# Substitutions in a minibinder against a DUF1737 protein

The target was a DUF1737 domain-containing protein from Pseudomonadota: MKLYRLLTGPDDAAFCARVEGLLNRGWQLHGSPSITNVDGRGYVAQAIVMEKAGPYPGFQPSSEIEPD

The starting design was an 85-residue minibinder: MSLKEREIVELVITTLSRELKKAKGLTLAGVMMGTLPEIRRLLEENPTAELALTIMDSFADFMGDEPEFQRAHKAATDEIRRIAQ

In silico complex, binder last:
């Protein structure tokens, strides 16, 4: 089965580090990031996915999910 | 894609679009609206209840504890499970 998470936050180094950490834990980027500007600040959404054996266990934070 | 699978895809997209439009005062609502075309493509390529549920759950986490959104999320996830039976 395929898990999905939408990562959102300000366009800054902390967001980049968050994405990098999840890639290193077995998540894969899905698609291009979506970006908007609000009052001169950039905000980003990046989808990530992971293939895992079933069944779907219910929602867990992306940082708590381990690869197979 | 089966009729049940199409029904799940449209339910997810319609629910998320409707709820994000209600929440357009939130900083991230515009960014999240921008992800809906890619979500549609992902679901059309993988039209499973499990993927639909994890998508709905991911959005619920970012929309917070707004009662109207929580009701919409519960209604949508219940219906996804019913269709998939």
């Amino acid at each position: 089965m395929k898990l999905y998470r939408l990562l959102t936050g300000p366009d800054d180094a902390a967001f980049c580090a968050r994405v990098e950490g999840l890639l290193n834990r077995g998540w894969q980027l899905h698609g291009s990031p979506s970006i908007t500007n609000v009052d001169g600040r950039g905000y980003v959404a990046q989808a990530i996915v992971m293939e895992k054996a079933g069944p779907y266990p219910g929602f867990q934070p992306s940082s708590e999910i381990e690869p197979d | 894609m089966s009729l049940k699978e199409r029904e799940i895809v449209e339910l997810v997209i319609t629910t998320l679009s409707r709820e994000l439009k209600k929440a357009k005062g939130l900083t991230l609502a515009g960014v999240m609206m921008g992800t809906l075309p890619e979500i549609r493509r992902l679901l059309e390529e993988n039209p499973t209840a499990e993927l639909a549920l994890t998508i709905m759950d991911s959005f619920a986490d970012f929309m917070g504890d707004e009662p109207e959104f929580q009701r919409a999320h519960k209604a949508a996830t219940d219906e996804i499970r019913r269709i998939a039976q």

The site consisted mainly of target strands, bordered by a loop carrying Tyr56 and Phe59. Binder helix 2 lay across the strands, against target Tyr4, Leu6 and Tyr43, while helix 3 ran between the target's first strand and that loop.

All structures and changes in binding described here were computed, and none was observed experimentally. Each variant was made from, and compared with, the best design so far, called the working design.

## The two helices against the strands

V31Y enlarged a helix 2 valine that rested against target Ser34, Thr36, Tyr43, Val44 and Ala45, with its backbone hydrogen-bonded to Ser34. The substitution was predicted to impair binding severely. No reliable bound structure emerged, but a valine so closely surrounded probably left no room for an aromatic ring.

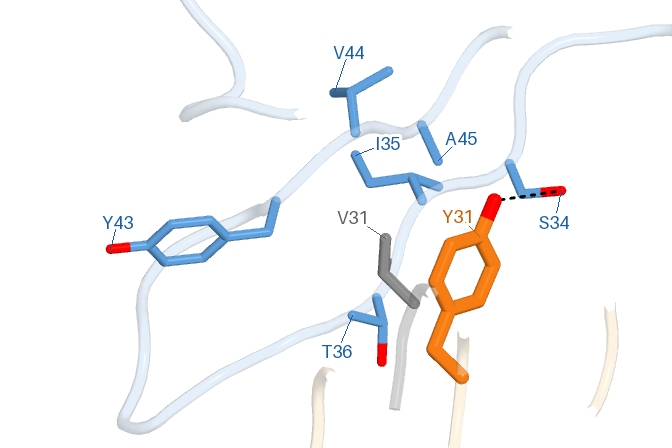
V31Y beside target Ser34, Thr36, Tyr43 and Ala45, with the old side chain gray, the new one orange and target residues blue. The close-ups each come from a single predicted structure, whose polar contacts are dashed; the text counts only contacts that most of the models share.

D57L and S58W were made together on helix 3. Binder Asp57 had hydrogen-bonded to target Tyr56 and touched Phe59, while Ser58 had lain against target Tyr4 and Arg5 and bonded to the Leu6 backbone. Predicted affinity fell sharply, and the complex could not be modelled with confidence. Lost hydrogen bonds and added bulk were both plausible causes, and neither substitution could be blamed alone.

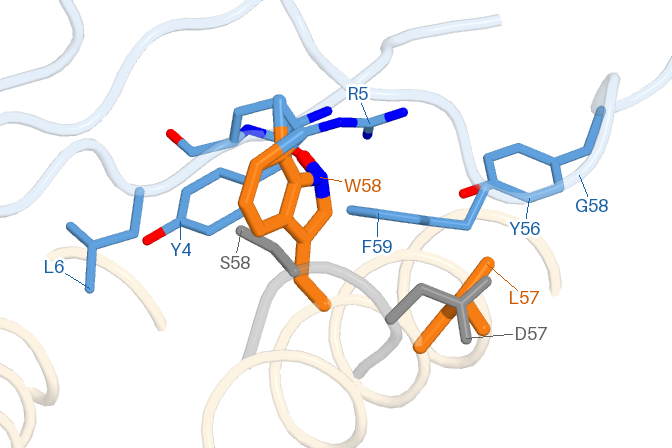
D57L and S58W with target Tyr4, Arg5, Leu6, Tyr56 and Phe59.

I39W replaced a helix 2 isoleucine in contact with target Tyr4. The result was a large predicted loss. The binder's placement became uncertain, perhaps because tryptophan was too large to fit between helix and strand.

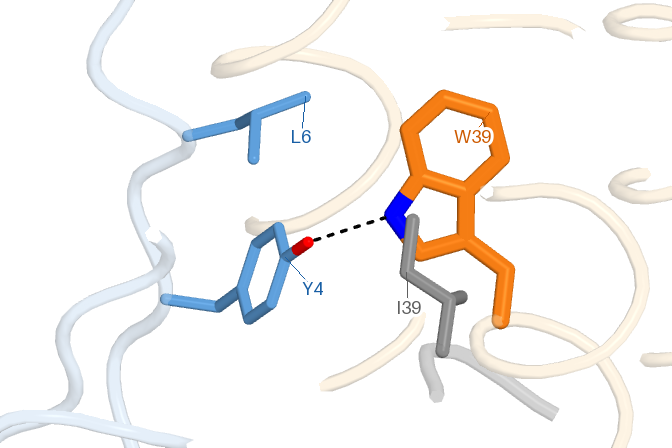
I39W near target Tyr4 and Leu6.

T54S removed a methyl group from helix 3. The threonine had touched target Leu3, Tyr4 and Tyr56, hydrogen-bonding to Arg5 and the Tyr4 backbone. Predicted affinity rose greatly, and this variant became the working design. Serine kept both bonds and added one from its own backbone to Arg5, although it no longer packed against Tyr4. The smaller side chain may have let the helix settle more comfortably along the strand.

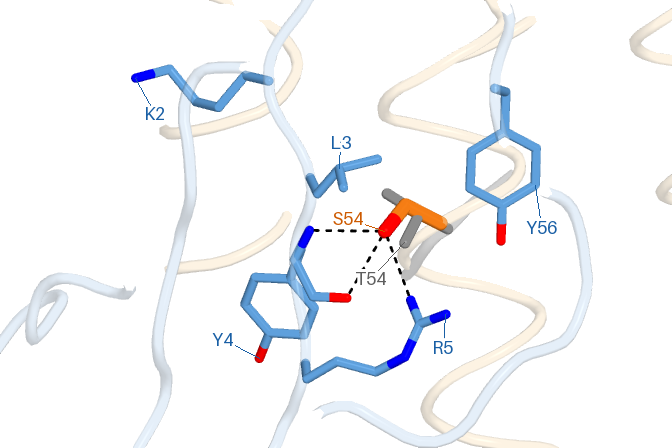
T54S among target Leu3, Tyr4, Arg5 and Tyr56.

T35S made the same chemical change on helix 2, where the threonine met target Leu6. Predicted binding was essentially unchanged, and Thr35 was retained. Serine only grazed Leu6, which suggested that this contact contributed little.

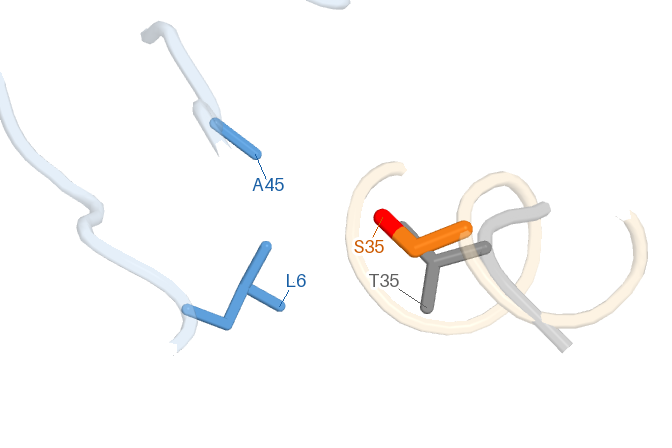
T35S with target Leu6 and Ala45.

## Helix 3 between the first strand and the aromatic loop

L53Y put an aromatic ring in place of a binder leucine that leaned on target Tyr56. There was no clear predicted gain or loss, so the leucine stayed. Tyrosine met the same partner, and a contact between binder Leu42 and target Lys2 appeared without evident benefit.

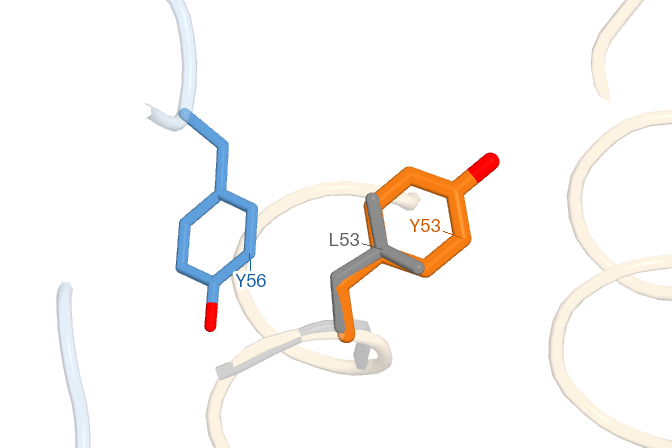
L53Y next to target Tyr56.

The next variant combined L53F with A60L, at binder positions touching target Tyr56 and Phe59, respectively. Predicted affinity held level, and neither was carried forward. Both larger side chains kept their partners without finding new ones, so their extra hydrophobic surface seemed to go unused.

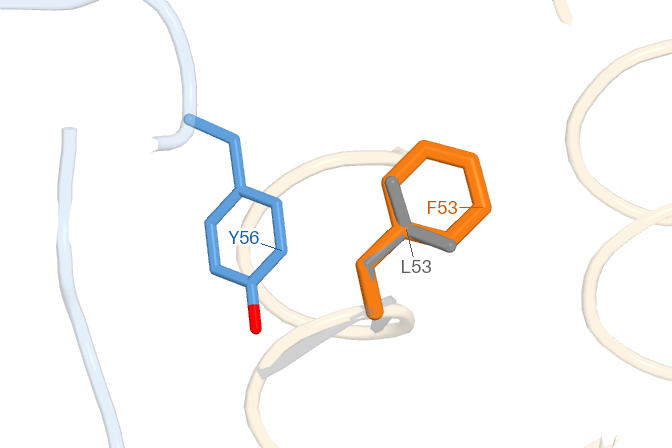
L53F next to target Tyr56.

L51M exchanged a branched binder side chain lying against target Lys2 for a flexible, unbranched one. It was predicted to impair binding. Methionine still reached Lys2, but binder Asn46 lost contact with that lysine, while helix 2 picked up contacts with target Thr8, Gly9 and Ile35. The binder may have shifted into a less favorable position.

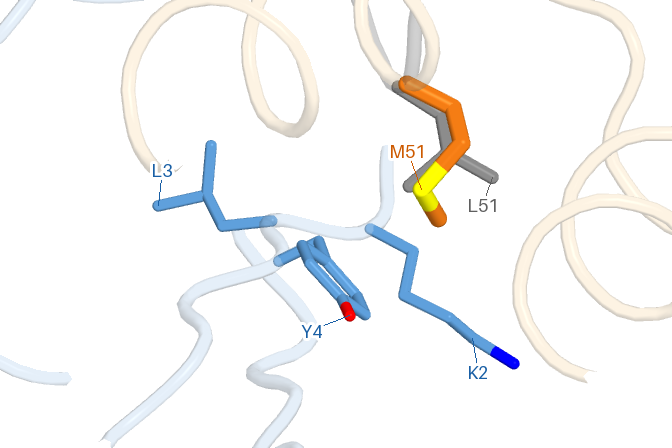
L51M with target Lys2, Leu3 and Tyr4.

D57Q lengthened and neutralized the binder aspartate that hydrogen-bonded to target Tyr56 and touched both Tyr56 and Phe59. A large predicted loss followed. Glutamine retained only the Phe59 contact. The short carboxylate was probably well placed to engage the tyrosine, a reading also consistent with the earlier variant containing D57L.

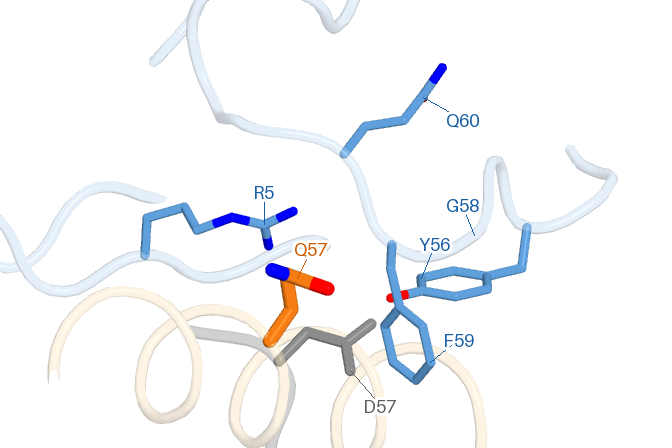
D57Q near target Arg5, Tyr56 and Phe59.

S54I replaced the binder serine that touched target Leu3 and Tyr56 and hydrogen-bonded to Arg5 and the Tyr4 backbone. Predicted affinity fell steeply. Isoleucine lay against Leu3, Tyr4 and Tyr56 but made none of those bonds, and added contacts at binder Val31 did not compensate. The order of serine, then threonine, then isoleucine suggested a need for a hydroxyl with minimal bulk.

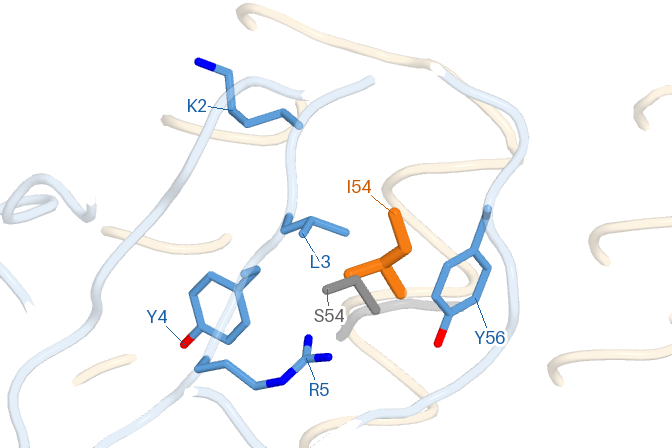
S54I among target Leu3, Tyr4, Arg5 and Tyr56.

I55T placed a smaller, more polar residue where the binder's isoleucine met target Tyr4. This gave a predicted loss. Threonine still touched the tyrosine, but presumably covered its ring with less nonpolar surface.

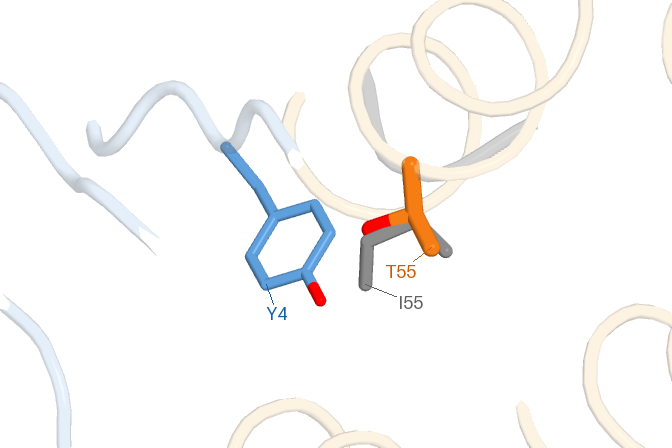
I55T beside target Tyr4.

L51Y returned to the binder leucine beside target Lys2. The substitution was predicted to impair binding greatly, and no dependable arrangement of the two proteins was obtained. Together with L51M, it suggested that this position suited leucine's compact, branched shape better than a longer side chain.

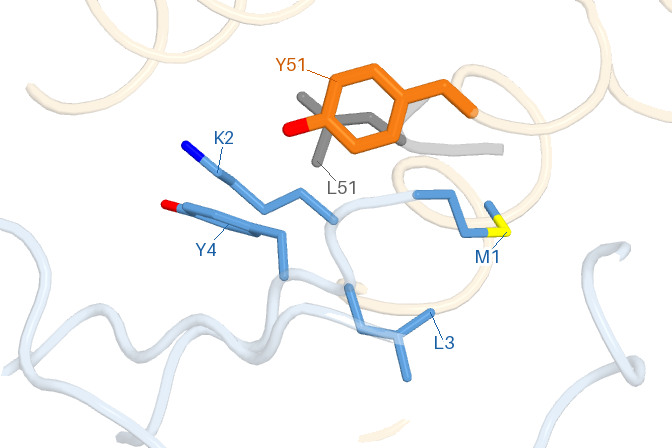
L51Y with target Met1, Lys2, Leu3 and Tyr4.

## Around target Leu6 and Tyr43

L28Y and M32R were combined on helix 2, where Leu28 had touched target Thr8 and Tyr43, and Met32 had touched target Leu6. Predicted binding stayed about the same, and the pair was not kept. Both preserved those contacts, with tyrosine also reaching target Gly9 and arginine reaching Thr8, while binder Thr27 lost target Val38. This end of the helix appeared able to accommodate larger residues.

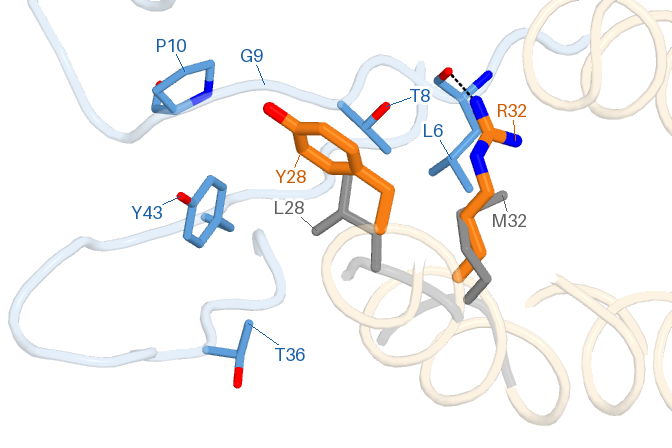
L28Y and M32R near target Leu6, Thr8, Gly9 and Tyr43.

S58K introduced a long, charged side chain at the binder serine that adjoined target Tyr4 and Arg5 and bonded to the Leu6 backbone. The predicted loss was large. Lysine maintained these interactions and also touched target Leu6 and Phe59, so the contacts alone did not explain the result. Crowding, which could also have affected S58W, or a positive charge near Arg5 may have been responsible.

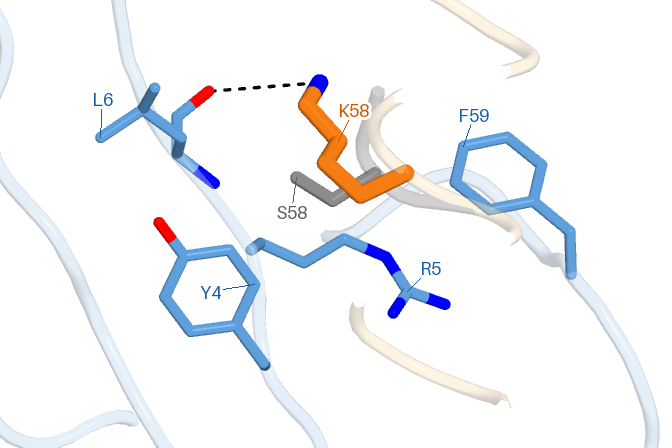
S58K with target Tyr4, Arg5, Leu6 and Phe59.

T27N was paired with L53F. Binder Thr27 had rested on target Val38 and Tyr43, and Leu53 on target Tyr56. Predicted affinity hardly moved, leaving the working design as it was. Each new residue kept its predecessor's partners, suggesting some tolerance at both positions.

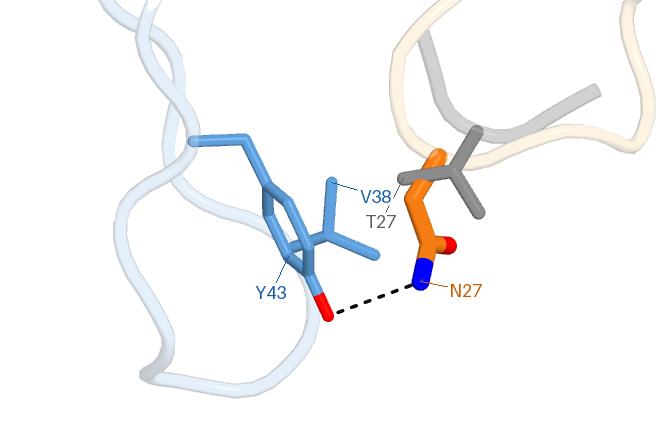
T27N beside target Val38 and Tyr43.

## Along the first strand, from Met1 to Thr8

I39V and E50D each shortened a binder side chain by one carbon. Ile39 had contacted target Tyr4, and Glu50 had contacted target Met1 and Tyr56. The pair was predicted to improve binding, and both entered the working design. Those contacts persisted, and Asp50 added a hydrogen bond to the Tyr56 backbone. Binder Val31 also gained a backbone bond to target Ser34 and contacts with Ile35 and Val44, while binder Ser54 lost target Leu3. The shorter residues may have seated the helices better, but their contributions could not be separated.

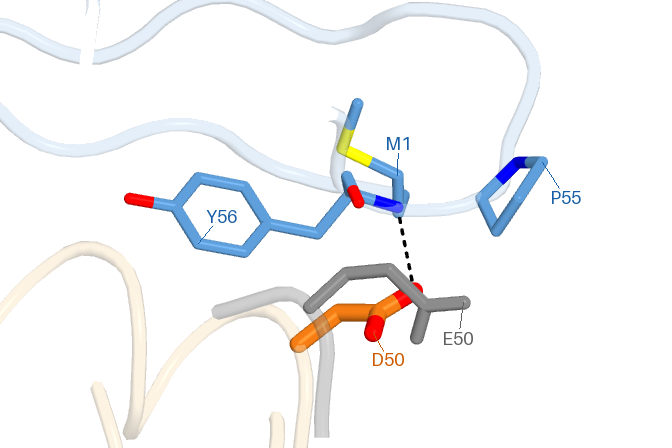
E50D with target Met1, Pro55 and Tyr56.

E38L and D50W replaced two binder carboxylates with hydrophobic groups. Glu38 had touched target Gly31 and bonded to the Ser32 backbone, while Asp50 had touched target Met1 and Tyr56 and bonded to the latter's backbone. Predicted affinity fell. Leucine now met target His30 and Gly31, and tryptophan spread over Met1, Gly54, Pro55 and Tyr56. The broader packing apparently failed to repay the lost hydrogen bonds, although either substitution might have dominated.

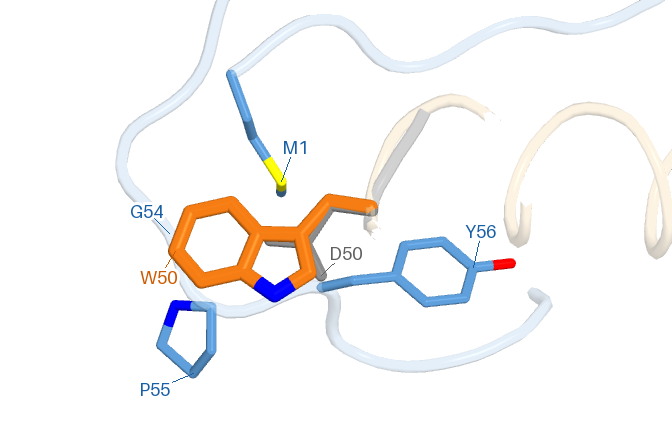
D50W with target Met1, Gly54, Pro55 and Tyr56.

F62N put a small amide in place of a helix 3 phenylalanine that only brushed target Thr8. It brought a predicted gain and was adopted. Asparagine hydrogen-bonded to Thr8 and the target Leu6 backbone, probably satisfying polar groups that the ring could not. Elsewhere, binder Val31 replaced Leu28 against target Tyr43, Asp57 gained packing against target Tyr56, and Asp50 lost target Met1.

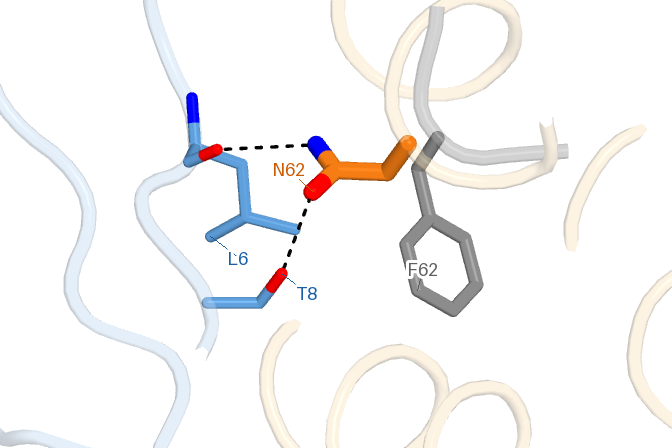
F62N beside target Leu6 and Thr8.

## The interface as a whole

The best design carried I39V, E50D, T54S and F62N, and showed a large predicted gain over the start, with a confidently modelled interface.

Its sequence was: MSLKEREIVELVITTLSRELKKAKGLTLAGVMMGTLPEVRRLLEENPTADLALSIMDSFADNMGDEPEFQRAHKAATDEIRRIAQ

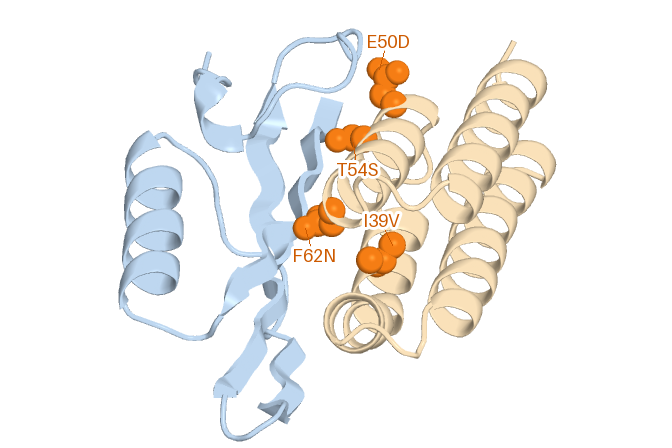
The final complex, with the target pale blue, the binder pale orange and the side chains changed by I39V, E50D, T54S and F62N as orange spheres.

The predictions favored short polar side chains along helix 3. Binder Ser54, Ser58 and Asn62 hydrogen-bonded to the backbone of the target's first strand, while Asp50 and Asp57 bonded to target Tyr56. Beside this polar row, they favored compact aliphatic residues: binder Val31 on the strands around target Ala45, Val39 and Ile55 against target Tyr4, and Leu51 against target Lys2. Val39 and Asp50 were supported as improvements only together.

Binder positions 27, 28, 32, 35, 53 and 60 tolerated the substitutions tried, several only in pairs, without predicted benefit. The changes to avoid, on these predictions, were large aromatic rings at 31, 39 and 51, methionine at 51, bulk at 54 and 58, a smaller polar residue at 55, and the loss of Asp57. Trading a well-placed hydrogen bond for more hydrophobic surface was consistently disfavored.